Side-chain substitutions in a minibinder against A-type ATP synthase subunit E

A lone tyrosine stood out in the site on this target, A-type ATP synthase subunit E from Thermoplasmata. It lay on a largely helical surface that mixed nonpolar side chains with lysines, glutamates and an arginine. The structures and binding outcomes described here all came from computer prediction, and none was measured in the laboratory.

Target sequence: MAIEDLIQEINNNAAKEAEEIIKKANEEARRIIEEAKREAASKAEEIIKSAEKEANIAKNKILAMARRDASKHIIEAKEKLINECMEEIKKKLKKLPSKQYKNYVEKVIEEAKKEIEDAYLLISRKEDEEIAKKIGMEVKGKIDAIGGVIIKSKDGSKEINATFDALLERMKEELRIKIADKLWKQ

Starting binder, 65 residues: MKTEKEYREEFTKAAEKYFKSGEKDEEAKKEMDEILKELPLDLKMEFQVMFPVLGIMSGEYDENQ

A model of the two together, with the target as the first chain:
């Protein structure tokens, strides 16, 4: 057996070991790079999904605010119209025809006298004074009202407020509903 | 034994019929008068003011007049 054959075998084994070391190093380097690429892609995807979610939330907030603002304007406009109708009703009641007005006041005084024996009036209109004289009832003062009278007992124990102001206030909610129904025919 | 709410609904309906007829429906007028007879004074006063108010509203209100 020649010495040259043994030397060549040693050199071949050393070359193979060197190749395996380099091959393992390259494989490890490749794994590190591939893992870094996967982590970067995953983080990029999360950032994009998070940004899309934030954009959608912001969009929905803007739409919700716009809807609230529009509803506010409609409610305010409706309230203003109802208030203007209420004021017009008051103006027309202030101009109620004398015959119709007198009929109201006379009936109220007749009914109040059944509940109050010794009564006097506080009046709001000239017609009230005429009615008081006709019925023989004392007038002790004047009031600032749309119309109607206040009927009081002389001893101060009983009072009936028959002014349009008091009665409109008592039916205010019902009137506002009726006005709204008339305006928007629901 | 009617409630206040029932009287209001009946009176309102009768008044609307009356004004829709151009103040010619005497049966509706009679219904209102009968309702008023059954009421205590405070409600009677309220309904008597409601009557001309419903007449004003039957004229078709517009904000411009």
């Amino acid at each position: 057996m020649a010495i040259e054959d043994l030397i060549q075998e040693i050199n071949n084994n050393a070359a193979k070991e060197a190749e395996e070391i380099i091959k393992k190093a390259n494989e490890e380097a490749r794994r590190i790079i591939e893992e870094a690429k996967r982590e970067a892609a995953s983080k990029a995807e999360e950032i994009i999904k998070s940004a899309e979610k934030e954009a959608n939330i912001a969009k929905n907030k803007i739409l919700a605010m716009a809807r609230r603002d529009a509803s506010k304007h409609i409610i305010e406009a409706k309230e203003k119209l109802i208030n203007e109708c209420m004021e017009e009703i008051k103006k027309k009641l202030k101009k109620l025809p004398s015959k119709q007005y007198k009929n109201y006041v006379e009936k109220v005084i007749e009914e109040a006298k059944k509940e109050i024996e010794d009564a006097y009036l506080l009046i709001s209109r000239k017609e009230d004074e005429e009615i008081a004289k006709k019925i023989g009832m004392e007038v002790k003062g004047k009031i600032d009202a749309i119309g109607g009278v206040i009927i009081k007992s002389k001893d101060g124990s009983k009072e009936i407020n028959a002014t349009f102001d008091a009665l409109l206030e008592r039916m205010k909610e019902e009137l506002r509903i009726k006005i709204a129904d008339k305006l928007w025919k629901q | 034994m009617k409630t206040e709410k029932e009287y209001r609904e009946e009176f309102t309906k009768a008044a609307e019929k009356y004004f829709k007829s151009g103040e010619k429906d005497e049966e509706a007028k009679k219904e209102m008068d009968e309702i008023l007879k059954e009421l205590p004074l405070d409600l009677k006063m309220e309904f008597q003011v409601m009557f001309p108010v419903l007449g004003i509203m039957s004229g078709e209100y517009d904000e411009n007049q």

The binder met the target mainly through its third helix, with its V49 resting against that tyrosine, the target's Y104. Each round made two substitutions in the parent sequence, meaning the best design so far, and was compared with it. Every substitution named below is in the binder.

Round 1 tried R8→Q + F51→Y, and computed binding went down sharply. R8, on the first helix, had formed a salt bridge with the target's E174, which neutral glutamine cannot do. F51, on the third, had only grazed the target's Q100. The variant could not be placed on the target with confidence, so its contacts were unknown.

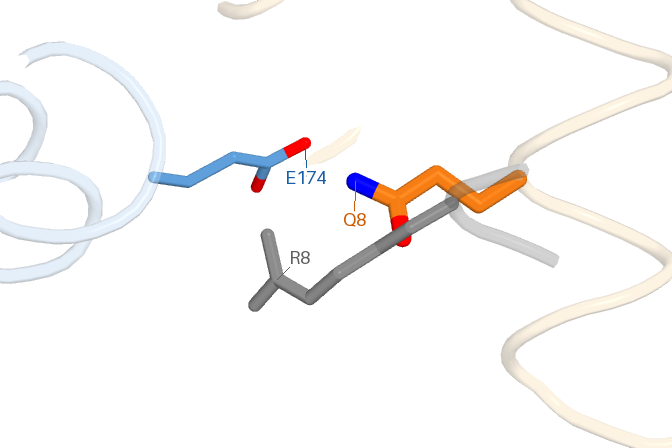
R8→Q near the target's E174, with the old side chain in gray, the new one in orange and target residues in blue. Throughout, dashed lines are the polar contacts of just the one model drawn; the text goes by what most predictions agree on, which may be fewer bonds.

In round 2, L41→K + M45→Q brought a large predicted loss. On the third helix, L41 had lain against the target's E111, A112, E115 and I160, and M45 against V108, I160, A162 and L167. No reliable complex emerged. Polar groups are costly to bury, which may have counted against either replacement.

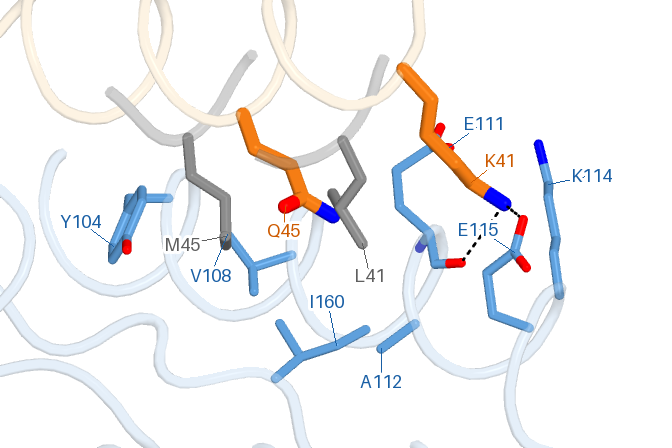
L41→K + M45→Q among target residues including V108, E111, E115 and I160.

M45→R + L54→M, in round 3, was expected to reduce affinity greatly. The binding position again became uncertain. Arginine put a charge where M45 had met nonpolar target residues, a plausible mismatch, though the swap at L54, which had leaned on the target's K178, could also have contributed.

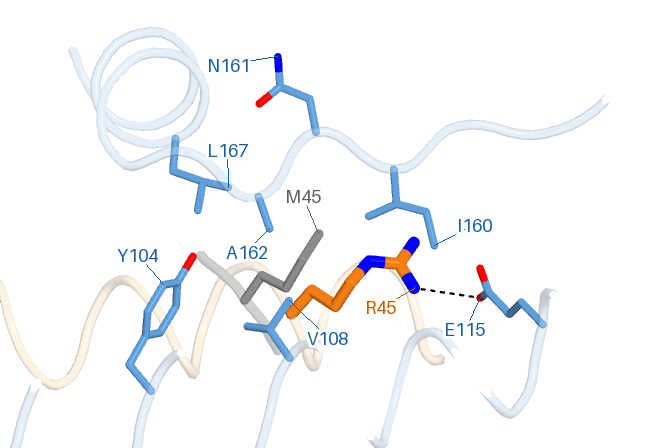
M45→R with the target's V108, I160, A162 and L167.

Round 4 paired K44→R + V53→S, for a steep predicted loss. K44 had made a salt bridge with the target's E111, and V53, further along the same helix, had touched I89 and L93. Arginine kept the charge, so the small, polar serine was the likelier culprit, but there was no dependable model of the complex to check.

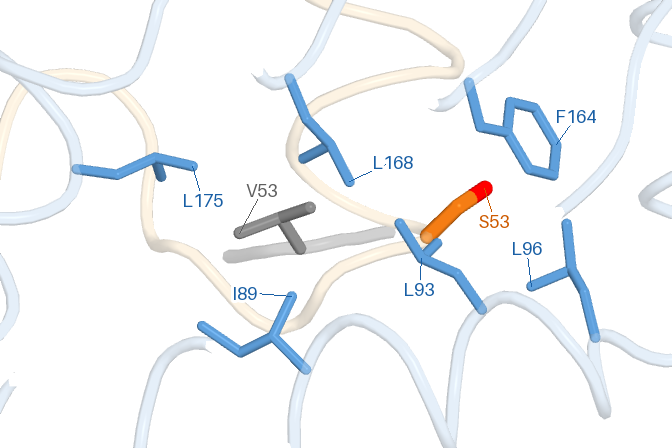
V53→S, laid onto the parent's pose, near the target's I89, L93 and L175.

With L41→Y + K44→H in round 5, computed binding fell far below the parent's. Tyrosine may have been too bulky beside the target's A112 and I160, and histidine, usually uncharged, was a poor candidate to keep the salt bridge with E111. Both explanations were tentative, since the variant found no convincing placement.

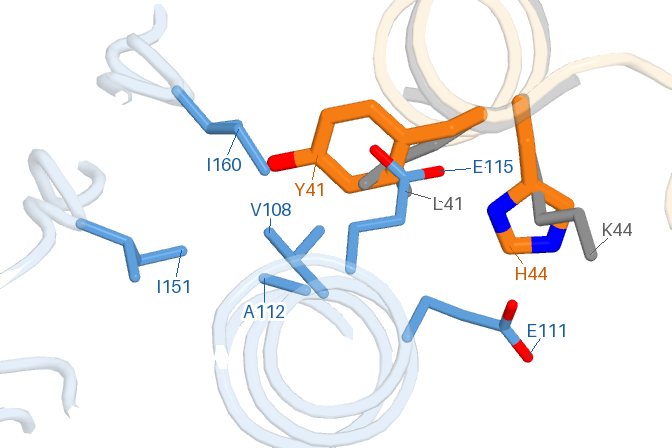
L41→Y + K44→H, laid onto the parent's pose, near the target's E111, A112, E115 and I160.

Round 6 introduced Q48→M + Y61→F, and computed binding went up. On the third helix, Q48 had touched the target's Y104, while M48 reached both Y104 and K107. A flexible, nonpolar methionine probably suited the aromatic ring and the lysine's hydrocarbon stem. Loop position 61 merely traded a faint contact with I89 for one with K182. Elsewhere, the binder's K44 gained packing against E111, and its M50 against E174. Neither substitution could be credited alone, and both entered the parent sequence.

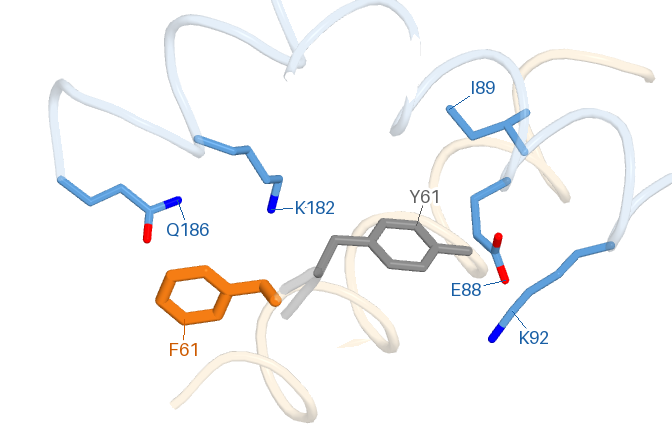
Y61→F near the target's I89, K92 and K182.

In round 7, E60→R + F61→W left computed binding about level. In the loop, E60 had formed a salt bridge with the target's K92 while sitting near the like-charged E88, and arginine held no lasting contact. The larger W61 settled against K182 and L183. These effects may have cancelled or simply been minor, and the parent stayed.

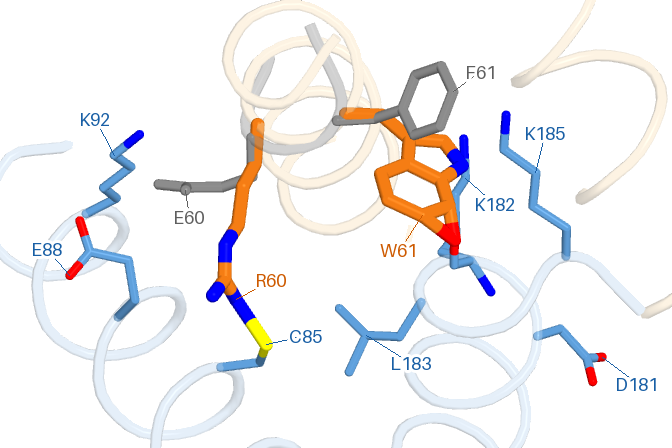
E60→R + F61→W near the target's E88, K92, K182 and L183.

Round 8 tested L41→H + E46→K and gave a large predicted loss. H41 made a hydrogen bond with the target's E111 and still touched E115, but left the nonpolar A112 and I160. E46, also on the third helix, had lain against R170 and M171 and formed a salt bridge with R170. Lysine, sharing the arginine's charge, kept none of this. The binder's M45 also lost A162 and L167, and its M48 lost Y104, suggesting a looser fit along the helix.

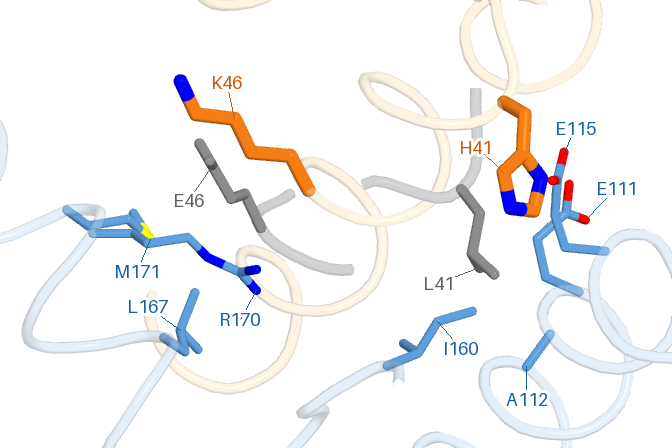
L41→H + E46→K with the target's E111, I160, R170 and M171.

E46→D + E63→H followed in round 9, and computed binding dropped heavily. The shorter aspartate kept the salt bridge with the target's R170 but gave up the packing against R170 and M171. In the loop, H63 lost a marginal contact with K92. The binder's L41 slipped off A112, and its M45 off A162 and L167. Charge alone was perhaps insufficient at position 46.

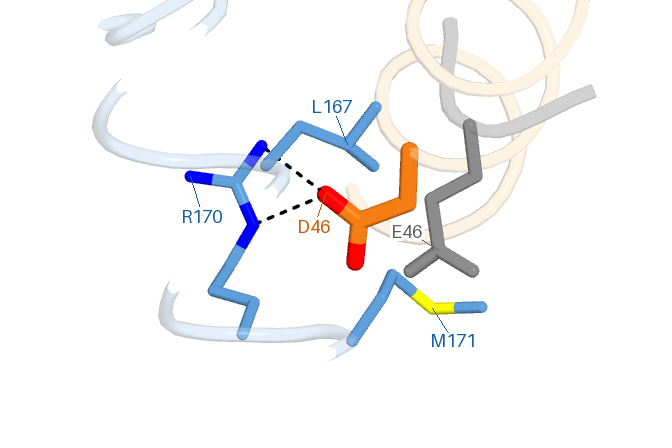
E46→D beside the target's L167, R170 and M171.

Round 10, D42→W + M50→V, was expected to reduce affinity severely. Both positions lay on the third helix. D42 had only brushed the target's R170, whereas M50 had spanned M171, E174, L175 and K178. Short, branched valine was unlikely to reach as far, and tryptophan added considerable bulk, but the modelled complex was too uncertain to show which mattered.

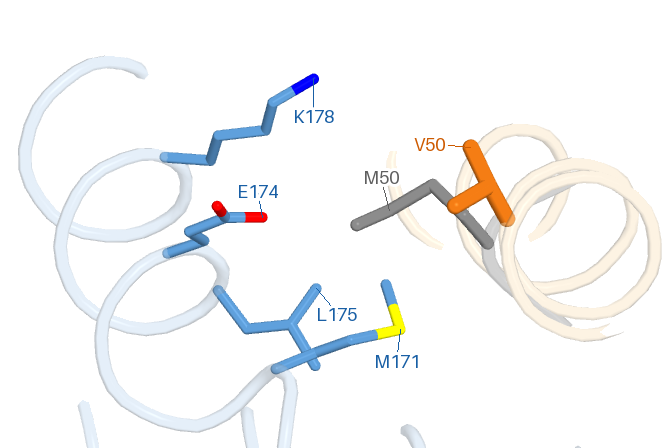
M50→V facing the target's M171, E174, L175 and K178.

For M48→I + E63→Q in round 11, there was no clear predicted change. I48 kept the target's Y104 and K107 and added E111, suggesting that a second nonpolar shape could serve here. Q63 made no persistent contact, where glutamate had scarcely made one. The parent was retained.

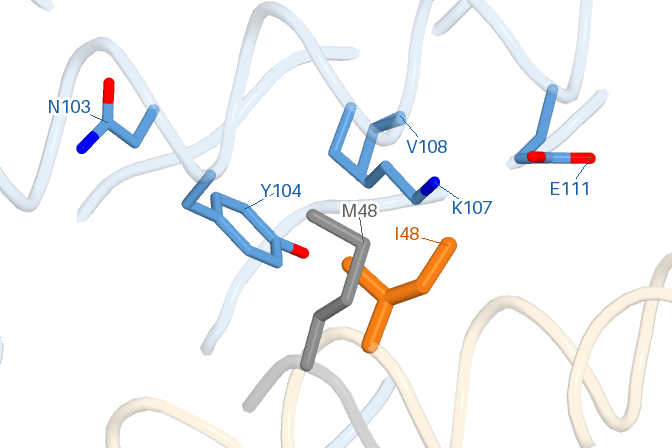
M48→I with the target's Y104, K107 and E111.

In round 12, R8→Y + V53→N produced a major predicted loss. Tyrosine removed the charge that had paired with the target's E174, and asparagine brought a polar amide to the nonpolar patch at I89. As in the earlier rounds at these positions, no trustworthy placement was found, and blame could not be divided.

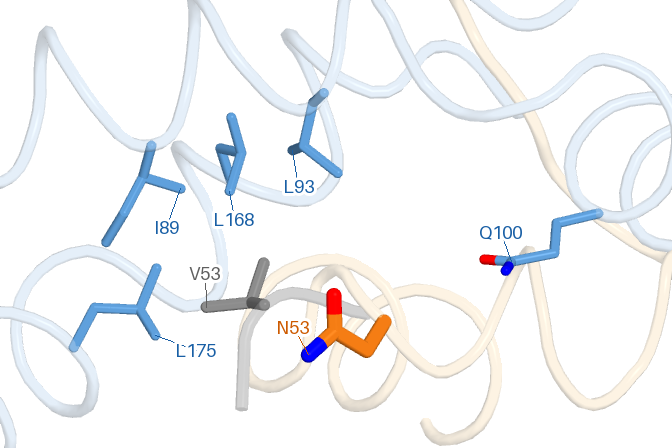
V53→N, laid onto the parent's pose, near the target's I89, L93 and L175.

Round 13 made L41→M + L54→F, and computed binding went far down. M41 touched the same target residues as leucine had, and F54 lost only a slight contact with K178, so local contacts explained little. Further off, the binder's R8 lost its salt bridge with E174, M45 lost A162 and M48 lost Y104. Even nonpolar swaps may have disturbed how the helix sat.

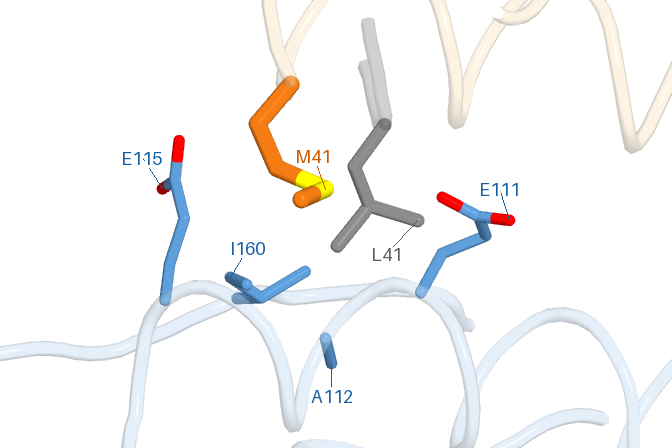
L41→M with the target's E111, A112, E115 and I160.

P52→L + I56→V, in round 14, was expected to enhance affinity. P52, within the third helix, had touched the target's L93, whereas L52 reached L96, Y104 and F164. Leucine plausibly filled this nonpolar, aromatic patch better, and it restored a backbone hydrogen-bond donor that proline lacks. The smaller V56 kept K92 but let go of I89 and L93. The binder's V53 moved from L93 to L175, its F61 gained L96, and its E16 formed a salt bridge with K178 as M50 and M57 left that lysine. The predicted gain belonged to the pair, and both were carried into the parent sequence.

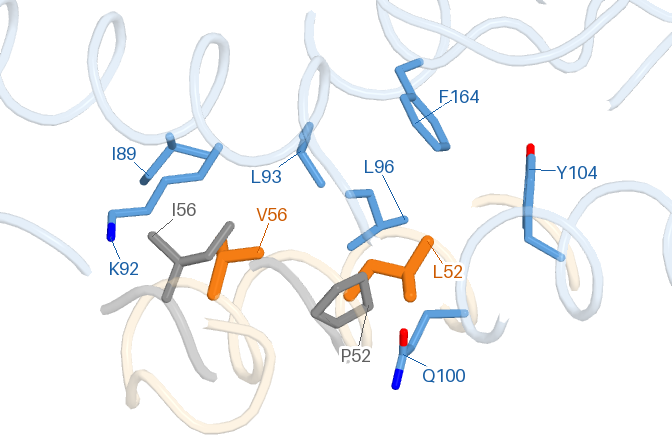
P52→L + I56→V with the target's K92, L93, L96, Y104 and F164.

Round 15 combined E46→D + L52→I, giving a predicted loss. D46 again kept the salt bridge with the target's R170 without packing against it. I52 held L96 and Y104 but missed F164, perhaps because isoleucine branches closer to the backbone. The binder's F61 also came away from L96 and Q100. Either substitution could have been responsible.

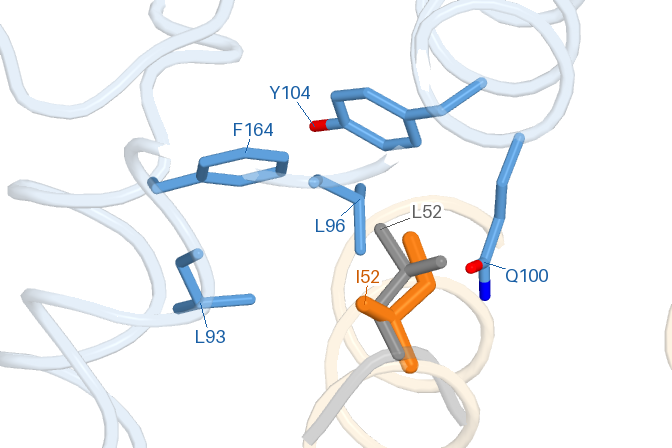
L52→I with the target's L96, Y104 and F164.

After V49→S + V53→K in round 16, computed binding fell steeply. V49 had nestled among the target's Y104, F164, L167 and M171, but serine only skimmed Y104, L167 and R170. K53 abandoned I89 and L175 for M171 and a salt bridge with E174. The binder shifted on the target, losing its E16 bridge to K178. New charge pairs apparently did not make up for the lost nonpolar packing.

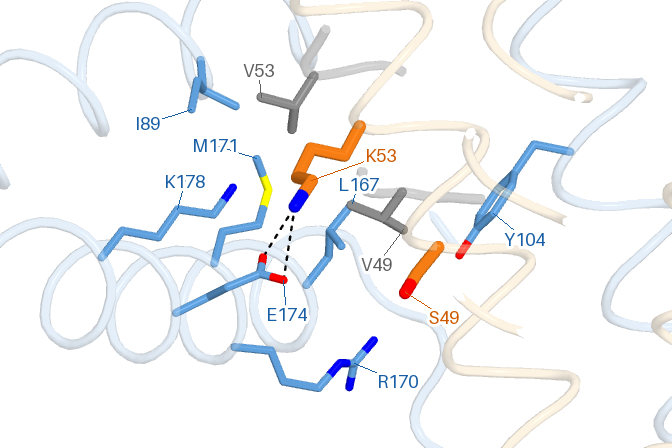
V49→S + V53→K with the target's I89, Y104, L167, M171 and E174.

Round 17 tried T12→I + K17→R, and computed binding was essentially unchanged. Both lay on the first helix. T12 had grazed the target's K178, I12 grazed E174 as well, and neither residue at position 17 engaged the target steadily. A salt bridge appeared between the binder's D42 and the target's R170 without evident benefit, and the parent stood.

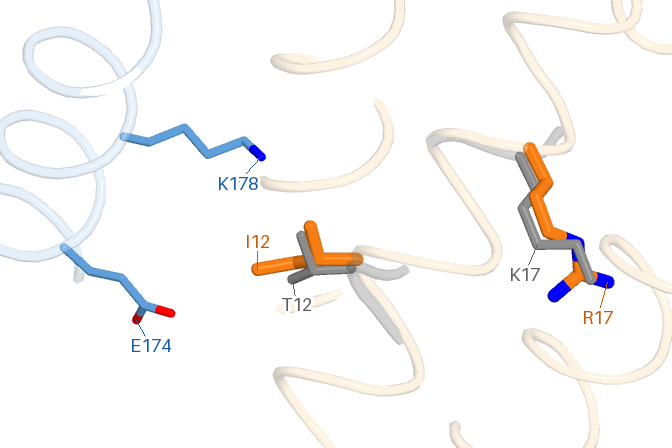
T12→I + K17→R with the target's E174 and K178.

The best design was the one from round 14, carrying Q48→M + P52→L + I56→V + Y61→F. It showed a large predicted gain over the start, and its interface was modelled with confidence.

Final binder: MKTEKEYREEFTKAAEKYFKSGEKDEEAKKEMDEILKELPLDLKMEFMVMFLVLGVMSGEFDENQ

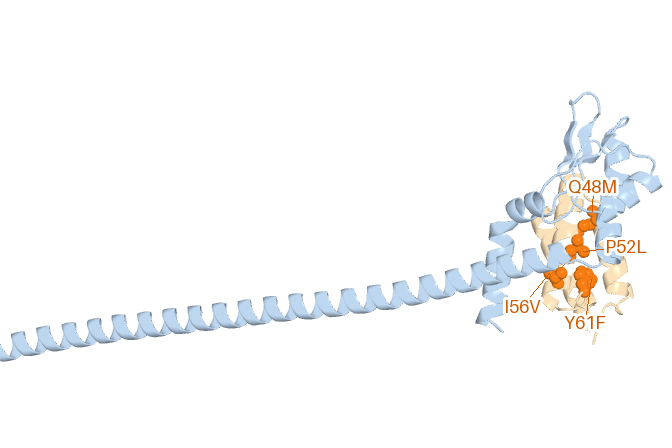
The whole final complex, with the target in pale blue, the binder in pale orange and the side chains that differ from the start as orange spheres.

For this target, the predictions favored a continuous nonpolar face on the binder's third helix. At one end, L41 and M45 covered the target's V108, A112, I160 and L167. In the middle, methionine or isoleucine at 48, valine at 49 and leucine at 52 gathered around the target's Y104, with the last two also reaching F164. The binder's M50 met M171 and L175, and its V53 met I89 and L175. V56, M57 and the aromatic F61 extended the face to the target's K92, I89 and L96. Charge was favored at the edges, with the binder's E46 paired with R170 and its E16 with K178, and with R8 and K44 kept near the target's E174 and E111.

The predictions disfavored variants with polar or charged residues at binder positions 45, 49 or 53, a shorter side chain at 50, a shorter or oppositely charged one at 46, or any replacement tried at 8, 41, 44 or 54. Because substitutions came in pairs, these warnings were firmest where they recurred with different partners, as at 41, 46 and 53. Positions 12, 17 and 60 appeared more forgiving.